Researcher: The target is the His-Xaa-Ser system protein HxsD from Alteromonadales: MNGIKIRDISNTEVVVIDTNMYSLAEVQASAYLYTEFASFNFKSEKDSIAVEIVSFPNSDLRADDISHLFKNQLFMESLRTTISKKTEIERNLILAYAFSNTPLVG

The starting nanobody, numbered sequentially like the target, is: EVQLVESGGGLVQTGGSLRLSCTASGSIYDPLIMGWYRQVPGTQYELVAGITWWGRTTYEDSVKGRFTISRDNAKNTLYLQMNSLKPEDTGMYYCAGLTADQEEPSWGQGTQVTVSS

The two are predicted to dock like this:
């Protein structure tokens, strides 16, 4: 049975996203960019979200192409989230220092 | 640990029908993808029919209109209705399934289908 893929060779692809790595909001934002090419169905799991990607019959993009683009976009969305959180933390530390009038001692 | 057990194979004449069943043993089994694969002697394994959790089906071109895949989630059972069987449908038929937690699919032991002239 070695090496046999379960992947759908027609217009459908299933992807499992680890919710410890990515949020539902990031998954939805990433899928949104490709909704003109495919429909997206979701199933909640314990620590993941399963995503069914079904390419439209009139699309030049196949479901496996869309799945790769979706995964790349998901990475980009998570990077934006990480950068936004880091900047917010740094801004909040500056405000806390300004209000305390107390030097931070390392 | 899930075990998939196929049944329903056998010997049938050209034009006949068979219904394959694949039952998951043990606890609740909720795969995202299930499928039937076959190996015809001298060839690699090929997907015969697949079905997703959401009910999307796909079929290999040579079986379209003759074979129907279906699931009964309450019974943890996958079916393949095979009609208008031809000698070229002869082979070992395997059930496979993949849950969200699995990196590799679970496979059954296979059931032999033999279509005589």
């Amino acid at each position: 049975m070695n090496g046999i893929k379960i992947r759908d060779i027609s217009n459908t692809e299933v992807v499992v996203i680890d919710t410890n790595m990515y949020s539902l909001a990031e998954v939805q934002a990433s899928a949104y960019l490709y909704t003109e090419f495919a429909s997206f169905n979701f199933k909640s799991e314990k620590d993941s979200i399963a995503v069914e990607i079904v390419s439209f019959p009139n699309s030049d993009l196949r479901a496996d192409d869309i799945s790769h683009l979706f995964k790349n976009q998901l990475f980009m969305e998570s990077l934006r989230t990480t950068i936004s959180k880091k900047t917010e933390i740094e801004r909040n530390l500056i405000l806390a220092y300004a209000f305390s009038n107390t030097p931070l001692v390392g | 640990e899930v075990q998939l057990v196929e049944s329903g194979g056998g010997l049938v004449q050209t034009g006949g029908s068979l219904r394959l069943s694949c039952t998951a043993s043990g606890s609740i089994y909720d795969p995202l993808i299930m499928g039937w694969y076959r190996q015809v002697p001298g060839t690699q394994y090929e997907l015969v029919a697949g079905i997703t959790w959401w009910g999307r089906t796909t079929y290999e071109d040579s079986v379209k209109g003759r074979f129907t895949i279906s699931r009964d989630n309450a019974k943890n059972t996958l079916y393949l209705q095979m009609n208008s069987l031809k000698p070229e449908d002869t082979g070992m038929y395997y059930c496979a399934g993949l849950t969200a937690d699995q990196e590799e699919p679970s496979w059954g032991q296979g059931t032999q289908v033999t279509v005589s002239s």

Modeller: All structures here, and all verdicts on whether binding rises, falls or holds, are computed rather than measured.

Researcher: What comes of valine in place of both Thr58 and Ala100 in the binder?

Modeller: That is expected to be a much weaker binder. In the parent, the best design so far, Thr58 in CDR2 grazes target Asp8 and Ser10, while Ala100 in CDR3 rests against target Glu45. The variant has no reliable pose, but valine may suit these polar neighbours poorly.

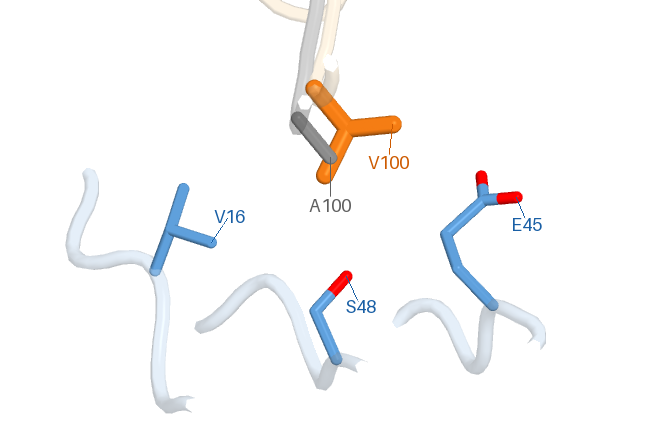
Valine in place of Ala100 near target Val16 and Glu45, with the old side chain gray, the new orange and the target blue. Only one of the repeated predictions is pictured each time, with dashes for its possible hydrogen bonds; the text goes by what most predictions agree on, which may be fewer bonds.

Researcher: And isoleucine in place of Thr52, with leucine in place of Thr58?

Modeller: Again a much weaker binder is expected. Thr52 hydrogen-bonds to target Glu52, which isoleucine's side chain cannot do. Losing that bond may matter, though the new contacts are uncertain.

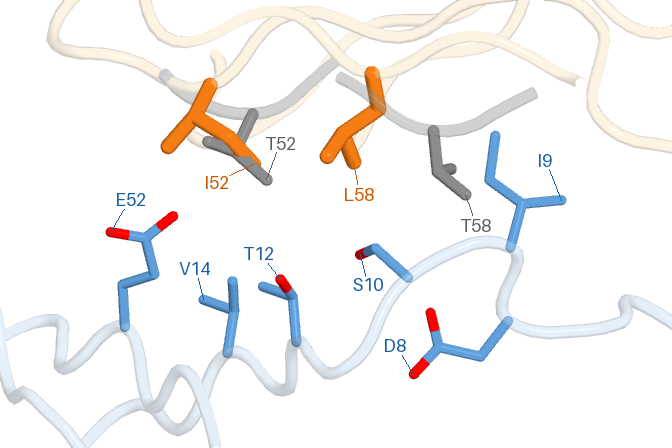
Isoleucine in place of Thr52 and leucine in place of Thr58, near target Asp8, Ser10 and Glu52.

Researcher: What about glutamate in place of Trp53 and leucine in place of Arg56?

Modeller: The prediction is a far weaker binder, with no dependable placement. Trp53 lies against target Lys43, and Arg56 against target Thr12 and Val54. Glutamate could pair with lysine, but may not replace a broad ring's packing.

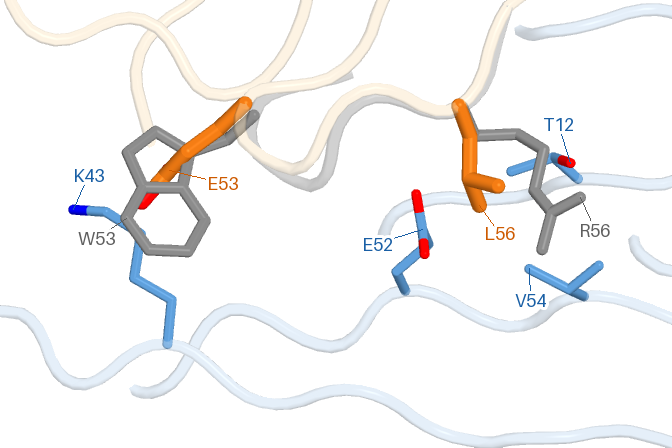
Glutamate in place of Trp53 and leucine in place of Arg56, overlaid on the parent's pose near target Lys43 and Val54.

Researcher: Arginine in place of Trp54, with glutamine in place of Arg56?

Modeller: This is expected to be a weaker binder. Trp54 covers target Val14, Asn41, Phe42, Lys43, Ala50 and Glu52. Arginine keeps only Asn41 and Glu52, adding a hydrogen bond and a salt bridge respectively. Gln56 touches target Thr12, Glu52 and Val54. The pose shifts, giving binder Ile33 and Trp53 extra packing, but these gains apparently cannot offset the losses.

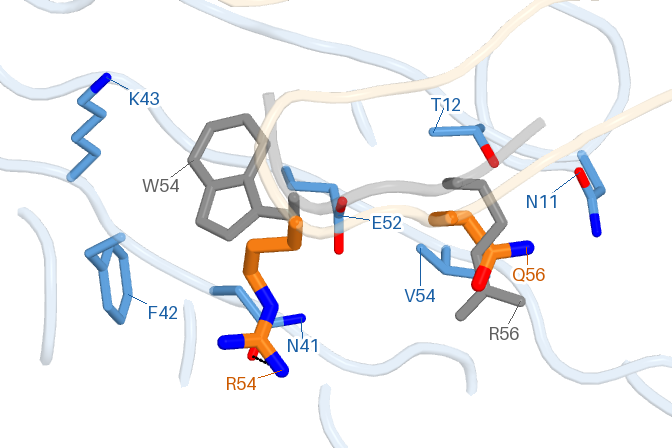
Arginine in place of Trp54 and glutamine in place of Arg56, near target Asn41, Glu52 and Val54.

Researcher: How do serine in place of Thr52 and histidine in place of Arg56 fare?

Modeller: Predicted binding is about the same, so the parent stays. Ser52 keeps the hydrogen bond to target Glu52 and His56 adds another, while the pose shifts and binder Trp54 loses target Val14. Gain and loss may cancel.

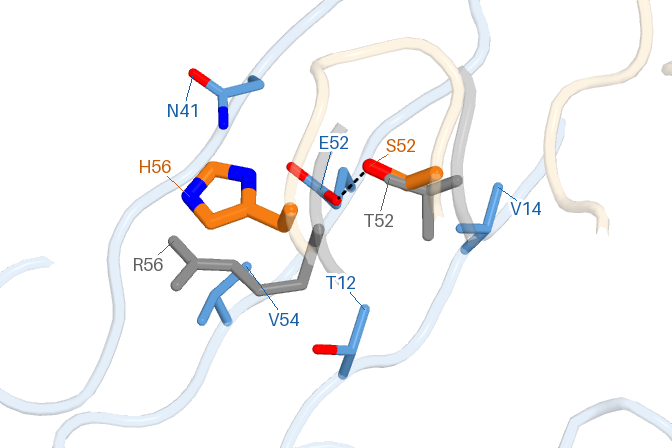
Serine in place of Thr52 and histidine in place of Arg56, near target Glu52 and Val54.

Researcher: Histidine in place of Trp54, plus isoleucine in place of Ala100?

Modeller: Expect a much weaker binder. No trustworthy pose emerges, but histidine probably covers less of the target's strands than tryptophan, and isoleucine adds bulk beside target Glu45.

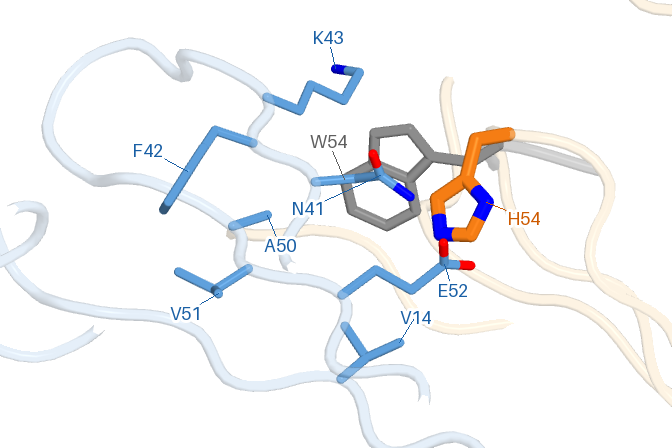
Histidine in place of Trp54, overlaid on the parent's pose near target Val14, Phe42 and Ala50.

Researcher: What of phenylalanine in place of Arg56 and isoleucine in place of Pro105?

Modeller: The pair is expected to make a far weaker binder, its position unresolved. Phenylalanine puts a rigid, nonpolar ring by target Thr12 and Val54. Pro105 has no lasting target contact here, though it may shape CDR3.

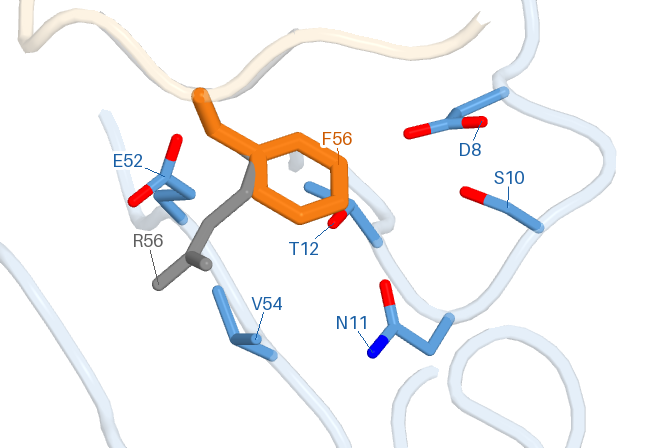
Phenylalanine in place of Arg56, overlaid on the parent's pose near target Thr12, Glu52 and Val54.

Researcher: Isoleucine in place of Leu32, with valine in place of Ala100?

Modeller: A weaker binder is predicted, without a clear pose. Leu32 in CDR1 nestles against target Val14, Lys43 and Ala50. Both replacements branch close to the backbone, which might disturb the fit.

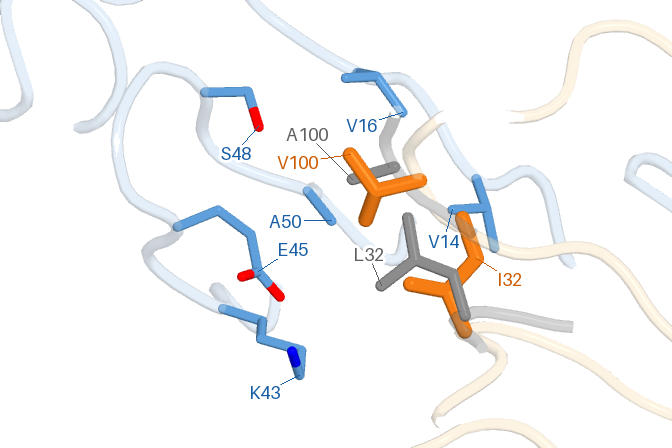
Isoleucine in place of Leu32 and valine in place of Ala100, near target Val14, Glu45 and Ala50.

Researcher: And methionine in place of Ile33, again with valine in place of Ala100?

Modeller: This too is expected to be a weaker binder. Ile33 meets the hydrophobic target residues Ile6 and Val14. Flexible methionine may fit less snugly, but its placement is uncertain and the valine could be responsible.

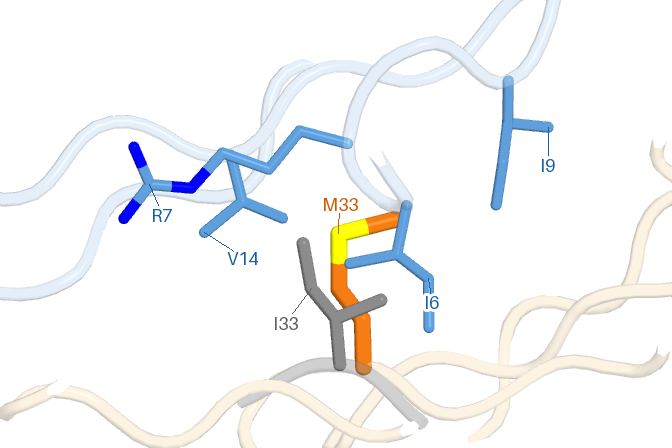
Methionine in place of Ile33, near target Ile6 and Val14.

Researcher: Alanine in place of Leu32 and tyrosine in place of Trp53?

Modeller: Together they give a much weaker binder in the predictions, with no settled pose. Both side chains shrink, plausibly leaving target Val14, Lys43 and Ala50 less covered.

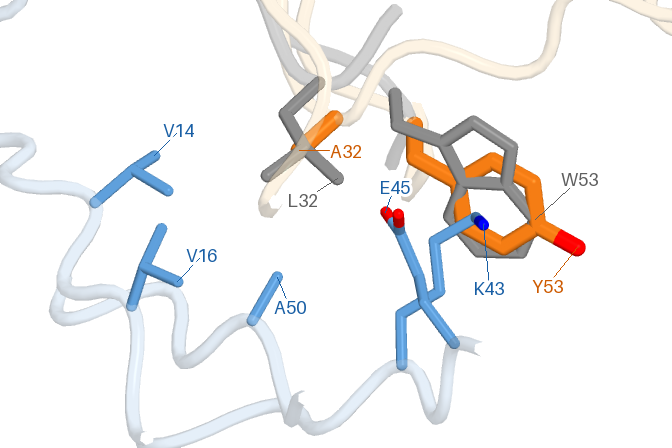
Alanine in place of Leu32 and tyrosine in place of Trp53, near target Val14, Lys43 and Ala50.

Researcher: What about phenylalanine in place of Trp53 and tyrosine in place of Trp54?

Modeller: A far weaker binder is expected. The new rings cannot be placed reliably, but aromatic character alone seems insufficient around target Lys43. Tryptophan's size may matter at either position or both.

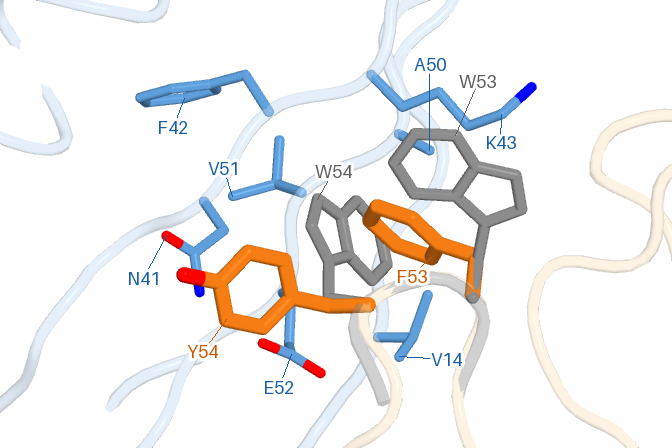
Phenylalanine in place of Trp53 and tyrosine in place of Trp54, overlaid on the parent's pose near target Phe42 and Lys43.

Researcher: Glutamine in place of Trp53, with valine in place of Pro105?

Modeller: That is also expected to be a much weaker binder, with uncertain geometry. Losing the ring against target Lys43 is a plausible cause, though Trp53 is never changed alone.

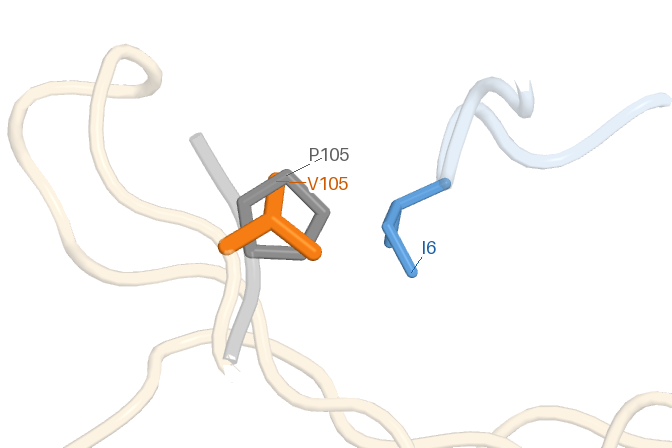
Valine in place of Pro105, overlaid on the parent's pose near target Ile6.

Researcher: And serine in place of Arg56, with glutamate in place of Thr58?

Modeller: This is expected to be a stronger binder, and it becomes the parent. Ser56 trades packing against target Thr12 and Val54 for a hydrogen bond to target Glu52. Where threonine only brushes the surface, Glu58 reaches target Arg7 and Ser10, hydrogen-bonding to the latter. Either change could supply the gain.

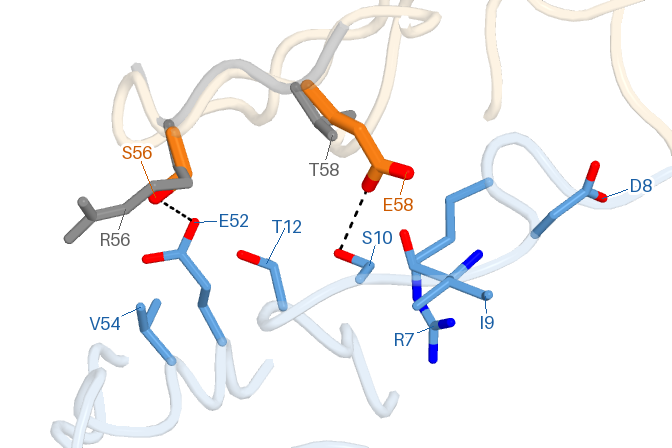
Serine in place of Arg56 and glutamate in place of Thr58, near target Arg7, Ser10 and Glu52.

Researcher: Phenylalanine in place of Tyr29, with valine in place of Ala100?

Modeller: Against the new parent, a weaker binder is expected. Neither ring at 29 holds a target contact, and Val100 touches target Val16 and Glu45 as alanine does. Binder Ala96 and Pro105 even gain packing, so the contacts don't explain this round.

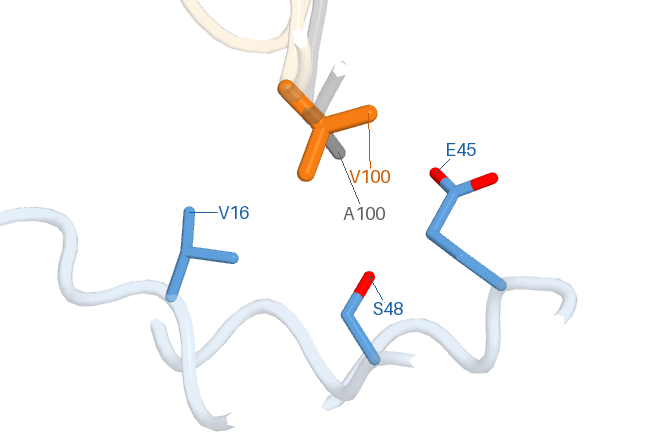
Valine in place of Ala100, near target Val16 and Glu45.

Researcher: What follows from arginine in place of Glu58 and glycine in place of Gln102?

Modeller: The variant is predicted to be a weaker binder. Arg58 gives up target Arg7 and Ser10 for a hydrogen bond to the backbone of target Thr12. Positive charge may be unwelcome near Arg7. Position 102 makes no stable contact either way, although glycine could loosen CDR3.

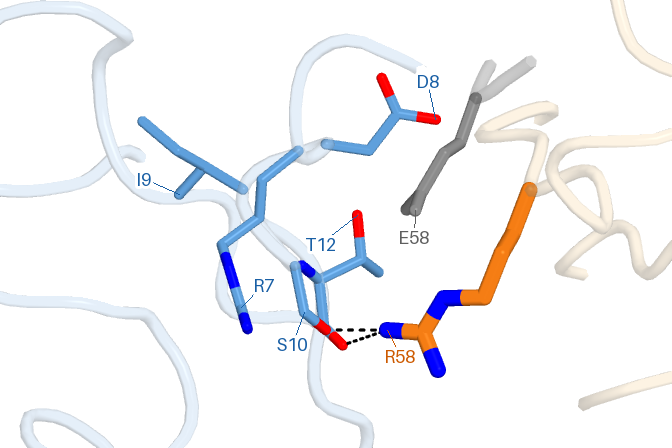
Arginine in place of Glu58, near target Arg7, Ser10 and Thr12.

Researcher: Serine in place of Gly35 and methionine in place of Tyr59?

Modeller: A stronger binder is expected, and both changes carry forward. Ser35 newly grazes target Ile6, while neither residue at 59 steadily touches the target. The pose shifts: binder Tyr29 meets target Glu45, Asp30 packs against target Lys43, and Trp54 hydrogen-bonds to the backbone of target Phe42. Glu58 loses its packing against target Ser10, as does Ala100 against target Glu45. The benefit may therefore be indirect.

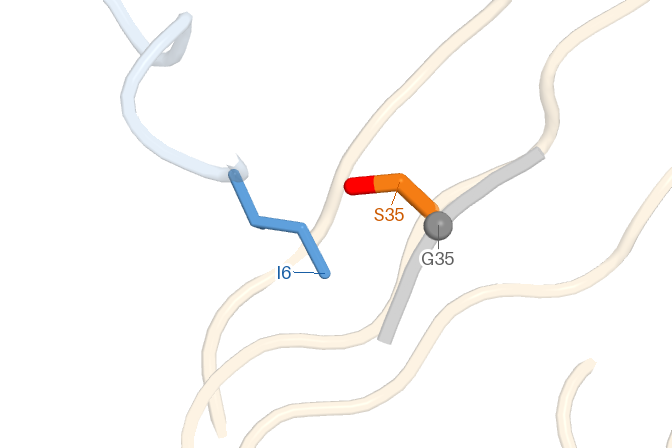
Serine in place of Gly35, near target Ile6.

Researcher: How about tryptophan in place of Ser56 and leucine in place of Ala96?

Modeller: Expect a much weaker binder, with no credible pose. In the parent, Ser56 hydrogen-bonds to target Glu52 and Ala96 sits against target Ile6. The larger replacements may crowd either site.

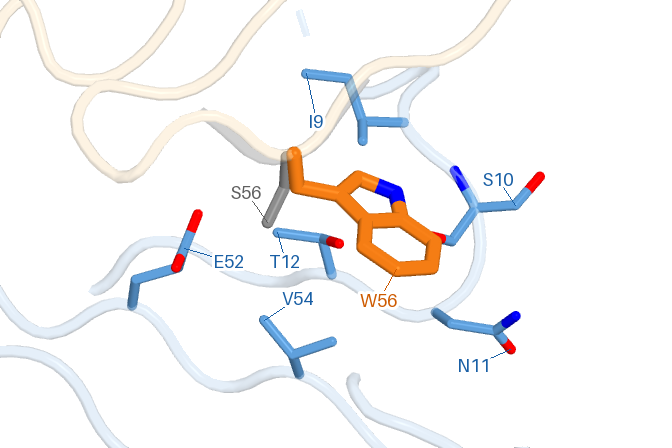
Tryptophan in place of Ser56, overlaid on the parent's pose near target Thr12, Glu52 and Val54.

Researcher: Serine in place of Gly50, with tyrosine in place of Pro105?

Modeller: It is expected to bind about equally well, and the parent is kept. Ser50 firms up a glancing contact with target Ile9, and Tyr105 rests on target Ile6, as proline now does. Both seem tolerated.

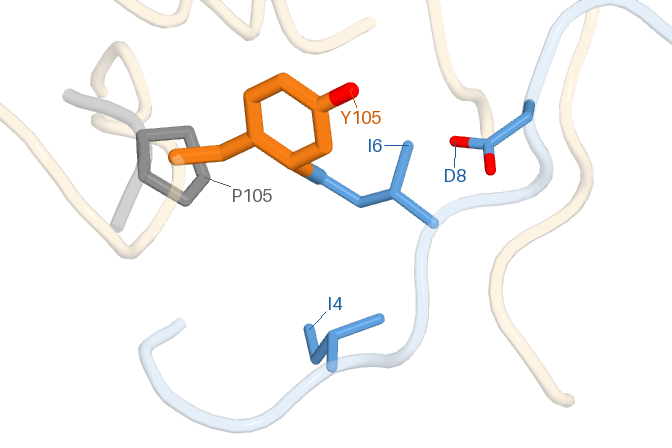
Tyrosine in place of Pro105, near target Ile4, Ile6 and Asp8.

Researcher: And glutamate in place of Leu32, with leucine in place of Pro105?

Modeller: A far weaker binder is predicted, and its pose is unclear. Leu32 lies against target Val14 and Ala50, where burying a charge is probably costly. Replacing the proline beside target Ile6 may contribute too.

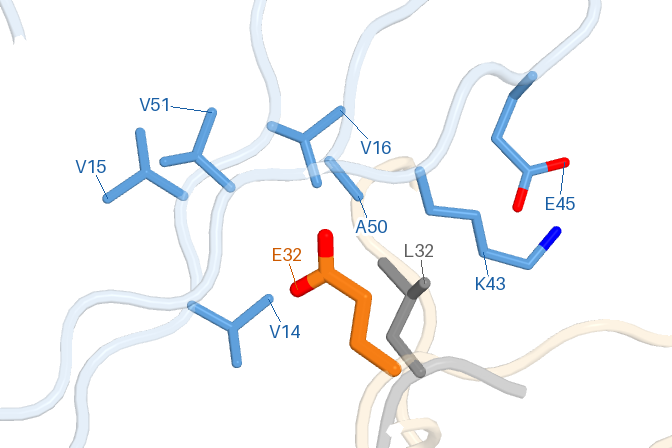
Glutamate in place of Leu32, overlaid on the parent's pose near target Val14 and Ala50.

Researcher: Which design is best overall?

Modeller: The one carrying Ser35, Ser56, Glu58 and Met59. It is expected to be a much stronger binder than the start, with moderate confidence in its modelled interface. Its sequence is: EVQLVESGGGLVQTGGSLRLSCTASGSIYDPLIMSWYRQVPGTQYELVAGITWWGSTEMEDSVKGRFTISRDNAKNTLYLQMNSLKPEDTGMYYCAGLTADQEEPSWGQGTQVTVSS

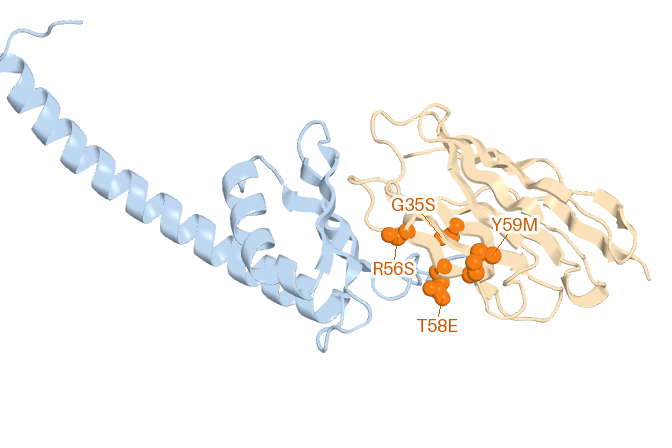
The final complex, with the target pale blue, the binder pale orange and the changed side chains as orange spheres.

Researcher: So what does this target want from a binder?

Modeller: The predictions favor a hydrophobic centre: binder Leu32 and Ile33 around target Val14, Trp53 on target Lys43, and Trp54 spread across the strands. Framework aromatics Tyr37, Tyr45, Tyr94 and Trp107 together cover target Met1 and Ile4, while binder Ala96 and Pro105 meet target Ile6.

Around that centre they favor matched polar groups: binder Asp30 in a salt bridge with target Lys43, small hydroxyl side chains at 52 and 56 for target Glu52, and glutamate at 58 for target Ser10. Binder Ser35 and Met59 are favored as a pair despite little direct contact.

They argue against replacing Trp53 or Trp54, shrinking or charging Leu32, putting large hydrophobic residues at 56, or enlarging Ala100. Every round pairs its changes, so each single-position preference remains an inference.